Scientist: A tryptophan sits among the greasy helical side chains of this site, on a predicted transcriptional regulator from Haladaptatus. The binder is an 84-residue minibinder.

Target: MDQSGYEMTRREGRADIRDVDVSERVQAFQQLLAENSKIELTDAMATICGINEAEFRVYLTVLDHPHCSIAEIVDVLDRDSSTVGKQLKPLLEQDLVERYPRTVDNGGIKYLYEAQSLPETKQWLQHELDAWTDAVLSQFSRLRVN

Starting binder: NESEEEKEKEKKLKKLKKTVNKIFEKILNSIFEEFKGEGTSKSRRKFLIKALKIMLKFQKIIQKAKKTGDPEKVLKALQSLANQ

Backbone model:
Amino acid sequence: MDQSGYEMTRREGRADIRDVDVSERVQAFQQLLAENSKIELTDAMATICGINEAEFRVYLTVLDHPHCSIAEIVDVLDRDSSTVGKQLKPLLEQDLVERYPRTVDNGGIKYLYEAQSLPETKQWLQHELDAWTDAVLSQFSRLRVN
Amino acid sequence: NESEEEKEKEKKLKKLKKTVNKIFEKILNSIFEEFKGEGTSKSRRKFLIKALKIMLKFQKIIQKAKKTGDPEKVLKALQSLANQ
Repeated sequence: MDQSGYEMTRREGRADIRDVDVSERVQAFQQLLAENSKIELTDAMATICGINEAEFRVYLTVLDHPHCSIAEIVDVLDRDSSTVGKQLKPLLEQDLVERYPRTVDNGGIKYLYEAQSLPETKQWLQHELDAWTDAVLSQFSRLRVN
Repeated sequence: NESEEEKEKEKKLKKLKKTVNKIFEKILNSIFEEFKGEGTSKSRRKFLIKALKIMLKFQKIIQKAKKTGDPEKVLKALQSLANQ
């Protein structure tokens, strides 16, 4: 159920989606902690970073295989290409991966993918913590200050 | 008086957020320097994992301390994490 609520995003209004997503991610993280269940690092990383687990696994695959094609991602994850394509969309929209065209021998276009650089990953994590902190600390506004 | 209490509360929370961000930035920069020169997919993955583990600890501390309503306890817990 946790994944269905996350996929209500629109292409336009990325900043608005991000603010709503952060509040929902904070609630999901609170639920994860309250259930006192085993927390796999992959599950927690996906929940904190605002993409679902399947999408995060695609991100990790692209990170491990610079300049990969969809066909290569399909092979690594054993998923069909339409599923991989859908999972790439939020990664591209959030700039976690980039794609670029490559002309092939018949004049067609083949897309290759690369994960964000190390400095870009650092900036992404700083933005995520800042947004998450804002969402949590706004809840402190309801608390007494002694 | 209520307006002054709200302003004082906002000031404390703003200071807390600024301090939390500074502590995380310091830790993240230290981790970044460990992997900056490698530039491989392995180094990017190692950086991500290590940074996210620290972020998880930050979020756990903030969530637990939220229930106490004491921003100073949050700051002390995060500063203790930063010294590790």

Colleague: All structures and binding effects here are calculated, not measured.

Scientist: We begin on the binder's second helix, where Q59 touches that tryptophan, W132, and the target's F29 and I48. What does Q59→A do?

Colleague: Predicted affinity increases, and this becomes the current lead. Alanine keeps the same partners, so a methyl group probably suits this tight, nonpolar spot better than a long polar side chain.

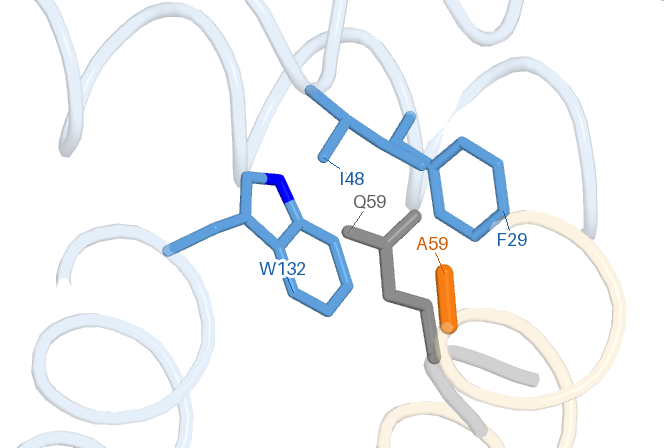
Q59→A beside target F29, I48 and W132, with the old side chain gray, the new one orange and the target blue. Throughout, dashed lines are the polar contacts of just the one model drawn; the text follows the consensus of the predictions, so the two can differ.

Scientist: And A59→Y + K66→A + T68→W? Binder K66 hydrogen-bonds to target Q30 and Q139, while T68 has no stable partner.

Colleague: The calculation strongly disfavors it. Tyrosine reaches target L129, A66 loses the hydrogen bonds, and W68 stays unengaged. Crowding at 59 or the missing bonds could be responsible.

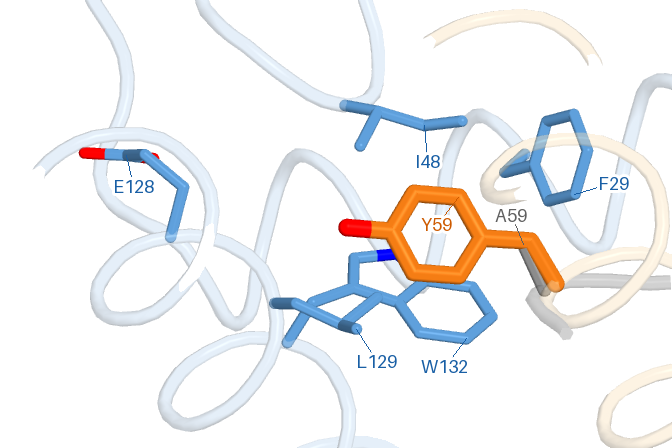
A59→Y among target F29, I48, L129 and W132.

Scientist: Back on the current lead, what about K12→A + F24→L + K64→Y? K12 touches target V145, F24 rests on target Q126 and L129, and K64 is free.

Colleague: It is predicted to be neutral, so we keep the lead. Neither A12 nor Y64 engages the target. Leucine retains L129, suggesting the ring at 24 is dispensable.

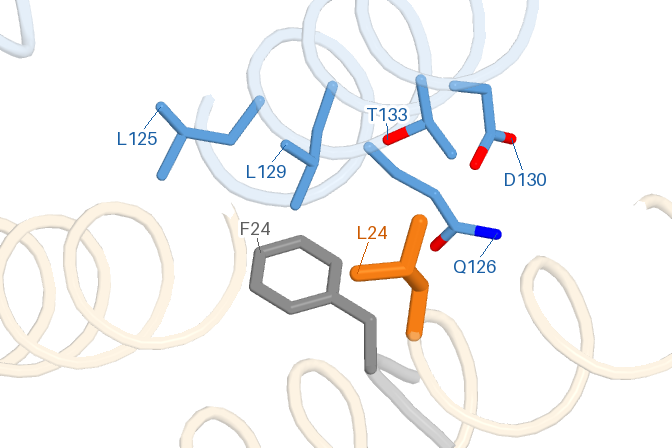
F24→L near target Q126 and L129.

Scientist: K9, in the first helix, hydrogen-bonds to the target backbone at F140 and S141. How does K9→M fare?

Colleague: Predicted affinity holds steady, and K9 stays. Methionine only grazes target R144, so those bonds seem to contribute little.

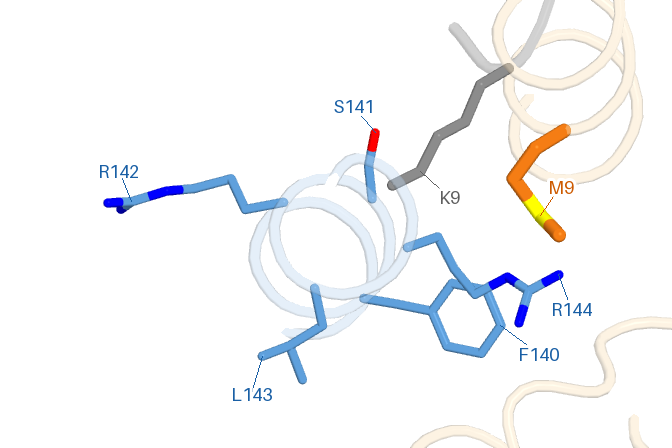
K9→M near target F140, S141 and R144.

Scientist: Consider N21→K + R44→F + A59→E. N21 hydrogen-bonds to target D130, R44 lies against target L63 and L118, and A59 occupies its nonpolar niche.

Colleague: The predicted effect is strongly negative. K21 forms a salt bridge with target D134, and F44 adds target Y59 and T121. But E59 leaves I48 and W132 for target Q30. A charge may be unwelcome in that niche, though the substitutions aren't separated.

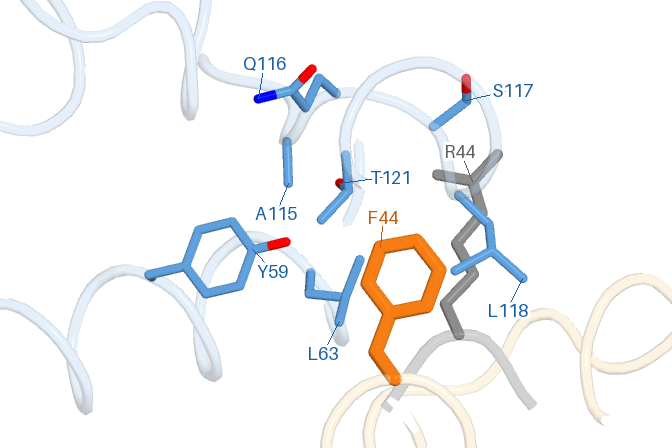
R44→F beside target Y59, L63, L118 and T121.

Scientist: What of K9→H + L16→M + K36→R? Besides K9's backbone bonds, L16 touches target L137, and K36, in a loop, brushes target L118.

Colleague: The calculation is indifferent, leaving the lead unchanged. Histidine meets target R144, methionine keeps L137, and arginine finds no lasting partner. These peripheral positions look tolerant.

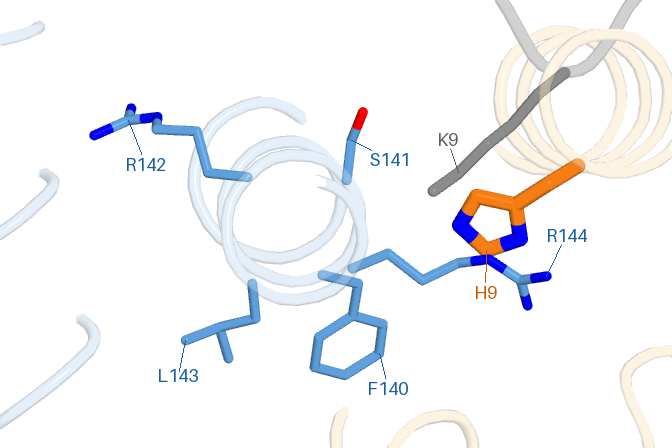
K9→H near target F140, S141 and R144.

Scientist: Next is N21→H + F58→W + I62→R. N21 bonds to target D130, F58 touches target L129, and I62 meets target T133 and V136.

Colleague: It is predicted to bind far worse, with no reliable placement on the target, so contacts can't explain it. Extra bulk and a charge against a largely nonpolar surface are plausible causes.

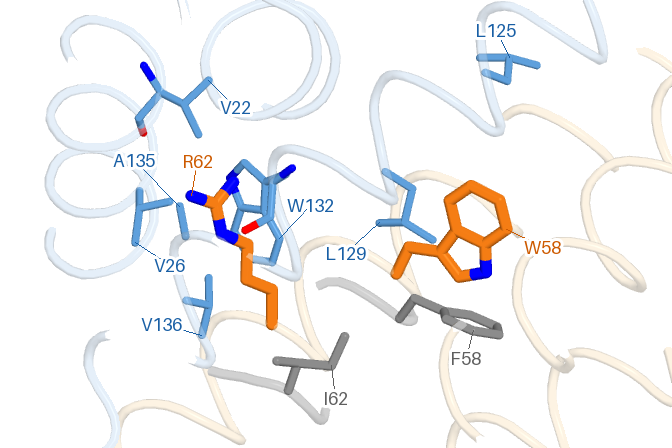
I62→R and F58→W laid onto the earlier design's pose, near target L129, W132 and V136.

Scientist: How about L13→Y + L52→F + Q63→G? L13 touches target F140, and L52 target M45 and F56. Q63 bonds to the target's V26 backbone and contacts its F29, Q30, L33 and W132.

Colleague: Predicted affinity decreases sharply. Y13 shifts to target L137, and F52 trades F56 for target W124 and L125. Glycine makes only a backbone bond to Q30. Losing glutamine's packing, and glycine's tendency to loosen helices, may both matter.

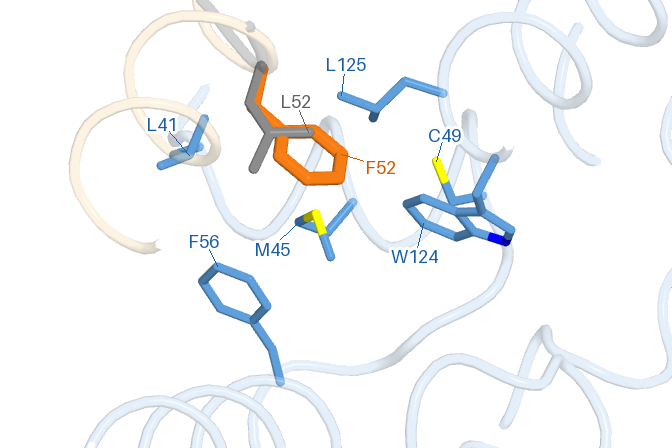
L52→F among target M45, F56, W124 and L125.

Scientist: Take S41→Y + I49→E + K53→E. S41 bonds to the target's L63 backbone and touches its D64, while I49 and K53 flank the target's L41.

Colleague: The predicted effect is negligible, so nothing carries forward. Tyrosine reaches target P66 and hydrogen-bonds to target E114. Both glutamates still touch L41, perhaps with their charges out in solvent.

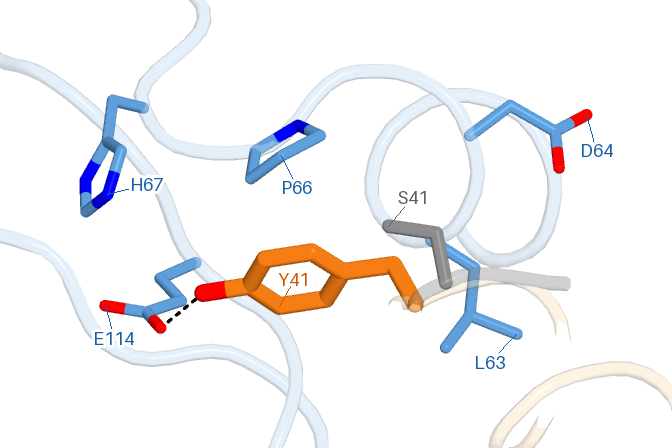
S41→Y near target D64, P66 and E114.

Scientist: And K17→N + L52→H + M55→Y? K17 forms salt bridges with target D130 and D134, L52 meets target M45 and F56, and M55 nestles among target I48, C49, L125 and L129.

Colleague: This is predicted to be highly deleterious, and the binder's position becomes uncertain. Polar rings may fit the greasy center poorly, and asparagine gives up the charge pairing, but those are guesses.

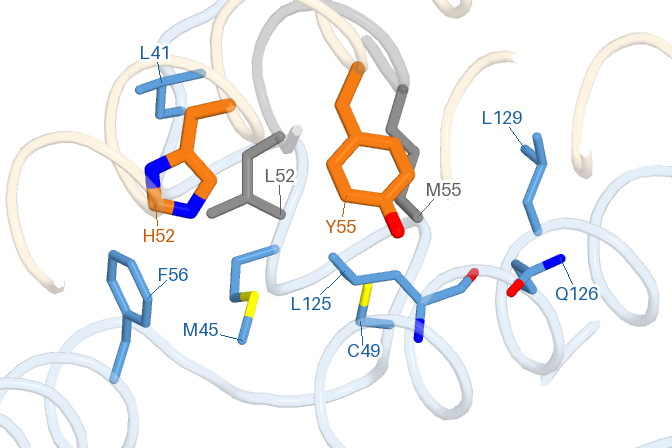
M55→Y and L52→H laid onto the earlier design's pose, near target M45, F56, L125 and L129.

Scientist: What does A59→L do alone, where alanine touches target F29, I48 and W132?

Colleague: Predicted affinity decreases greatly. Leucine keeps I48 and W132 but loses F29, and binder Q63 loses its bond to target V26. Being hydrophobic apparently isn't enough. Glutamine, tyrosine, glutamate and leucine all exceed alanine in size, so space is the likely constraint.

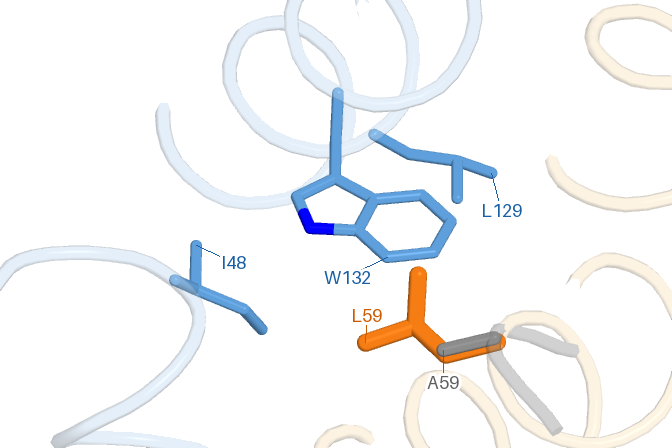
A59→L near target I48, L129 and W132, with the old binder laid onto the new pose.

Scientist: Then K12→I + F32→L + Q63→V? K12 touches target V145, F32 lies against target L118, P119 and K122, and Q63 has its contacts around target W132.

Colleague: It is heavily disfavored by the calculation, which yields no trustworthy arrangement. Since position 12 tolerates alanine, I suspect the smaller side chains at 32 or 63.

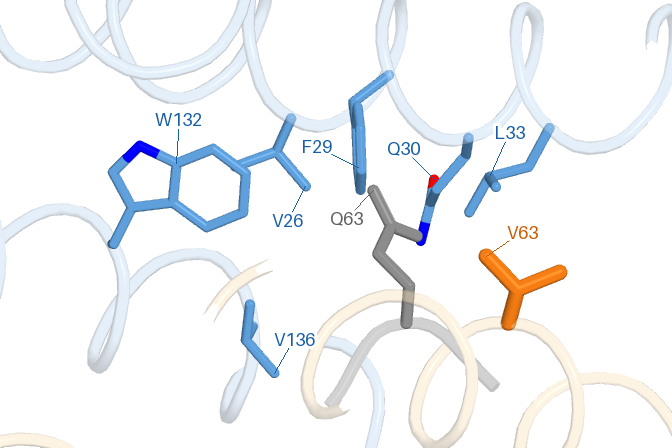
Q63→V near target V26, F29, Q30 and W132.

Scientist: What about K36→P, at the loop residue skimming target L118?

Colleague: Predicted binding is unchanged, and so is the lead. Proline makes no persistent contact, and the loop presumably accommodates its rigidity.

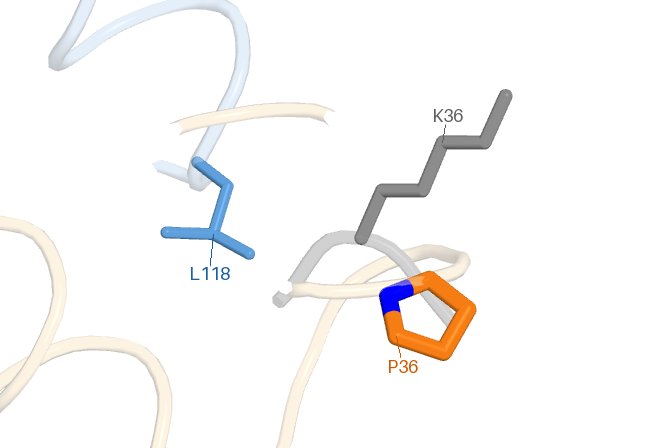
K36→P near target L118.

Scientist: And S41→L, replacing the serine beside target L63 and D64?

Colleague: It is predicted to be neutral and isn't kept. Leucine touches target P66 instead, so serine's hydrogen bond appears replaceable.

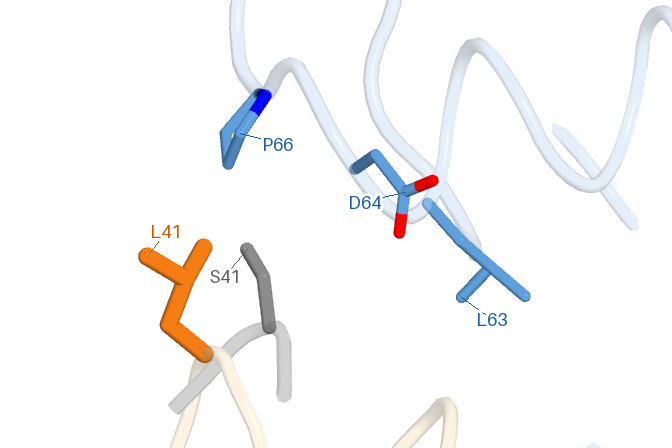
S41→L beside target L63, D64 and P66.

Scientist: Now L13→K + F24→N + S41→P. L13 touches target F140, F24 target Q126 and L129, and S41 target L63 and D64.

Colleague: This is predicted to bind better and becomes the current lead. K13 meets target S141, and P41 touches target D64 and P66. N24 keeps L129 while hydrogen-bonding to target D130 and the Q126 backbone, though binder N21 loses its own bond to D130. Asparagine may suit this polar border, and proline the start of a helix, but the step doesn't isolate either.

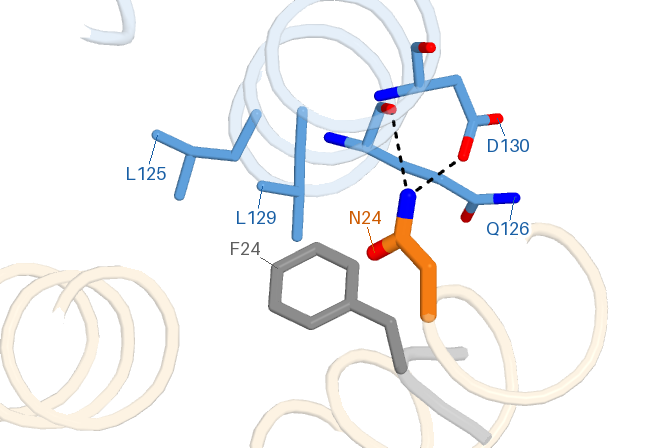
F24→N beside target Q126, L129 and D130.

Scientist: From there, what of E25→D + F32→E + K66→L? E25 touches target Q126, F32 covers target L118, P119 and K122, and K66 bonds to target Q30 and Q139.

Colleague: The predicted effect is strongly negative. D25 loses contact, E32 exchanges the ring's packing for a salt bridge with K122, and L66 touches Q139 without hydrogen bonding. The new charge pair probably can't repay those losses.

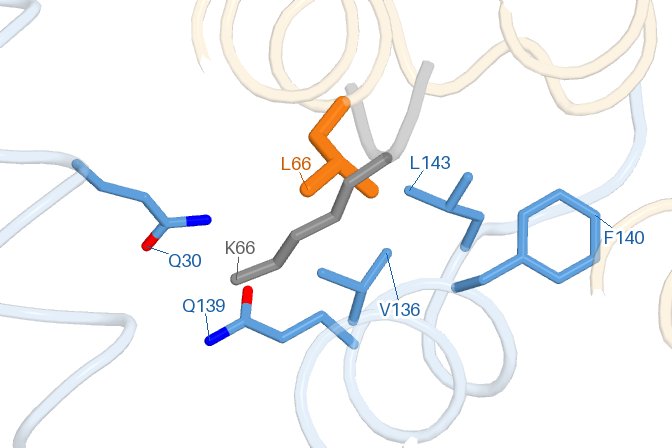
K66→L near target Q30, Q139 and F140.

Scientist: Which design comes out best overall?

Colleague: The one carrying L13→K + F24→N + S41→P + Q59→A. It is predicted to bind far better than the start, with a confidently modelled interface.

Final binder: NESEEEKEKEKKKKKLKKTVNKINEKILNSIFEEFKGEGTPKSRRKFLIKALKIMLKFAKIIQKAKKTGDPEKVLKALQSLANQ

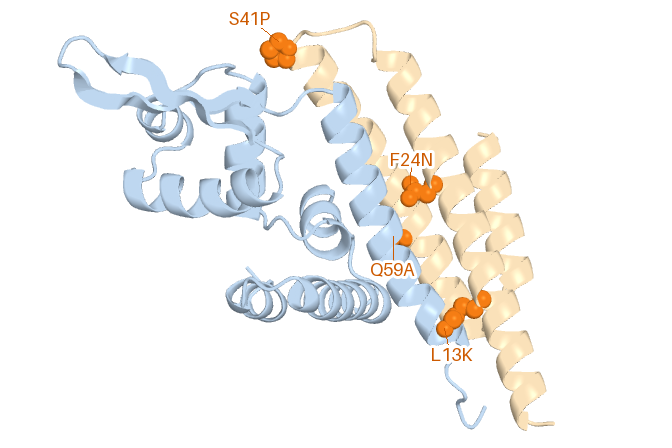
The final complex, with the target pale blue, the binder pale orange and side chains differing from the start as orange spheres.

Scientist: So what does this target want?

Colleague: The predictions favor a hydrophobic center, with binder F47, L48, L52, M55, L56 and F58 covering target F29, M45, F56, L125 and L129. The clearest preference is for a small residue, alanine, at binder position 59 against target W132.

Around that center, they favor keeping the binder's aromatic F32, nonpolar I62, and hydrogen-bonding Q63 and K66, with N24 near target D130, although that evidence comes from combined substitutions. Binder positions 9, 36 and 41 look permissive. The things to avoid are bulk at 59 and, less certainly, larger rings or charges in the center and shortened side chains at 32 or 63.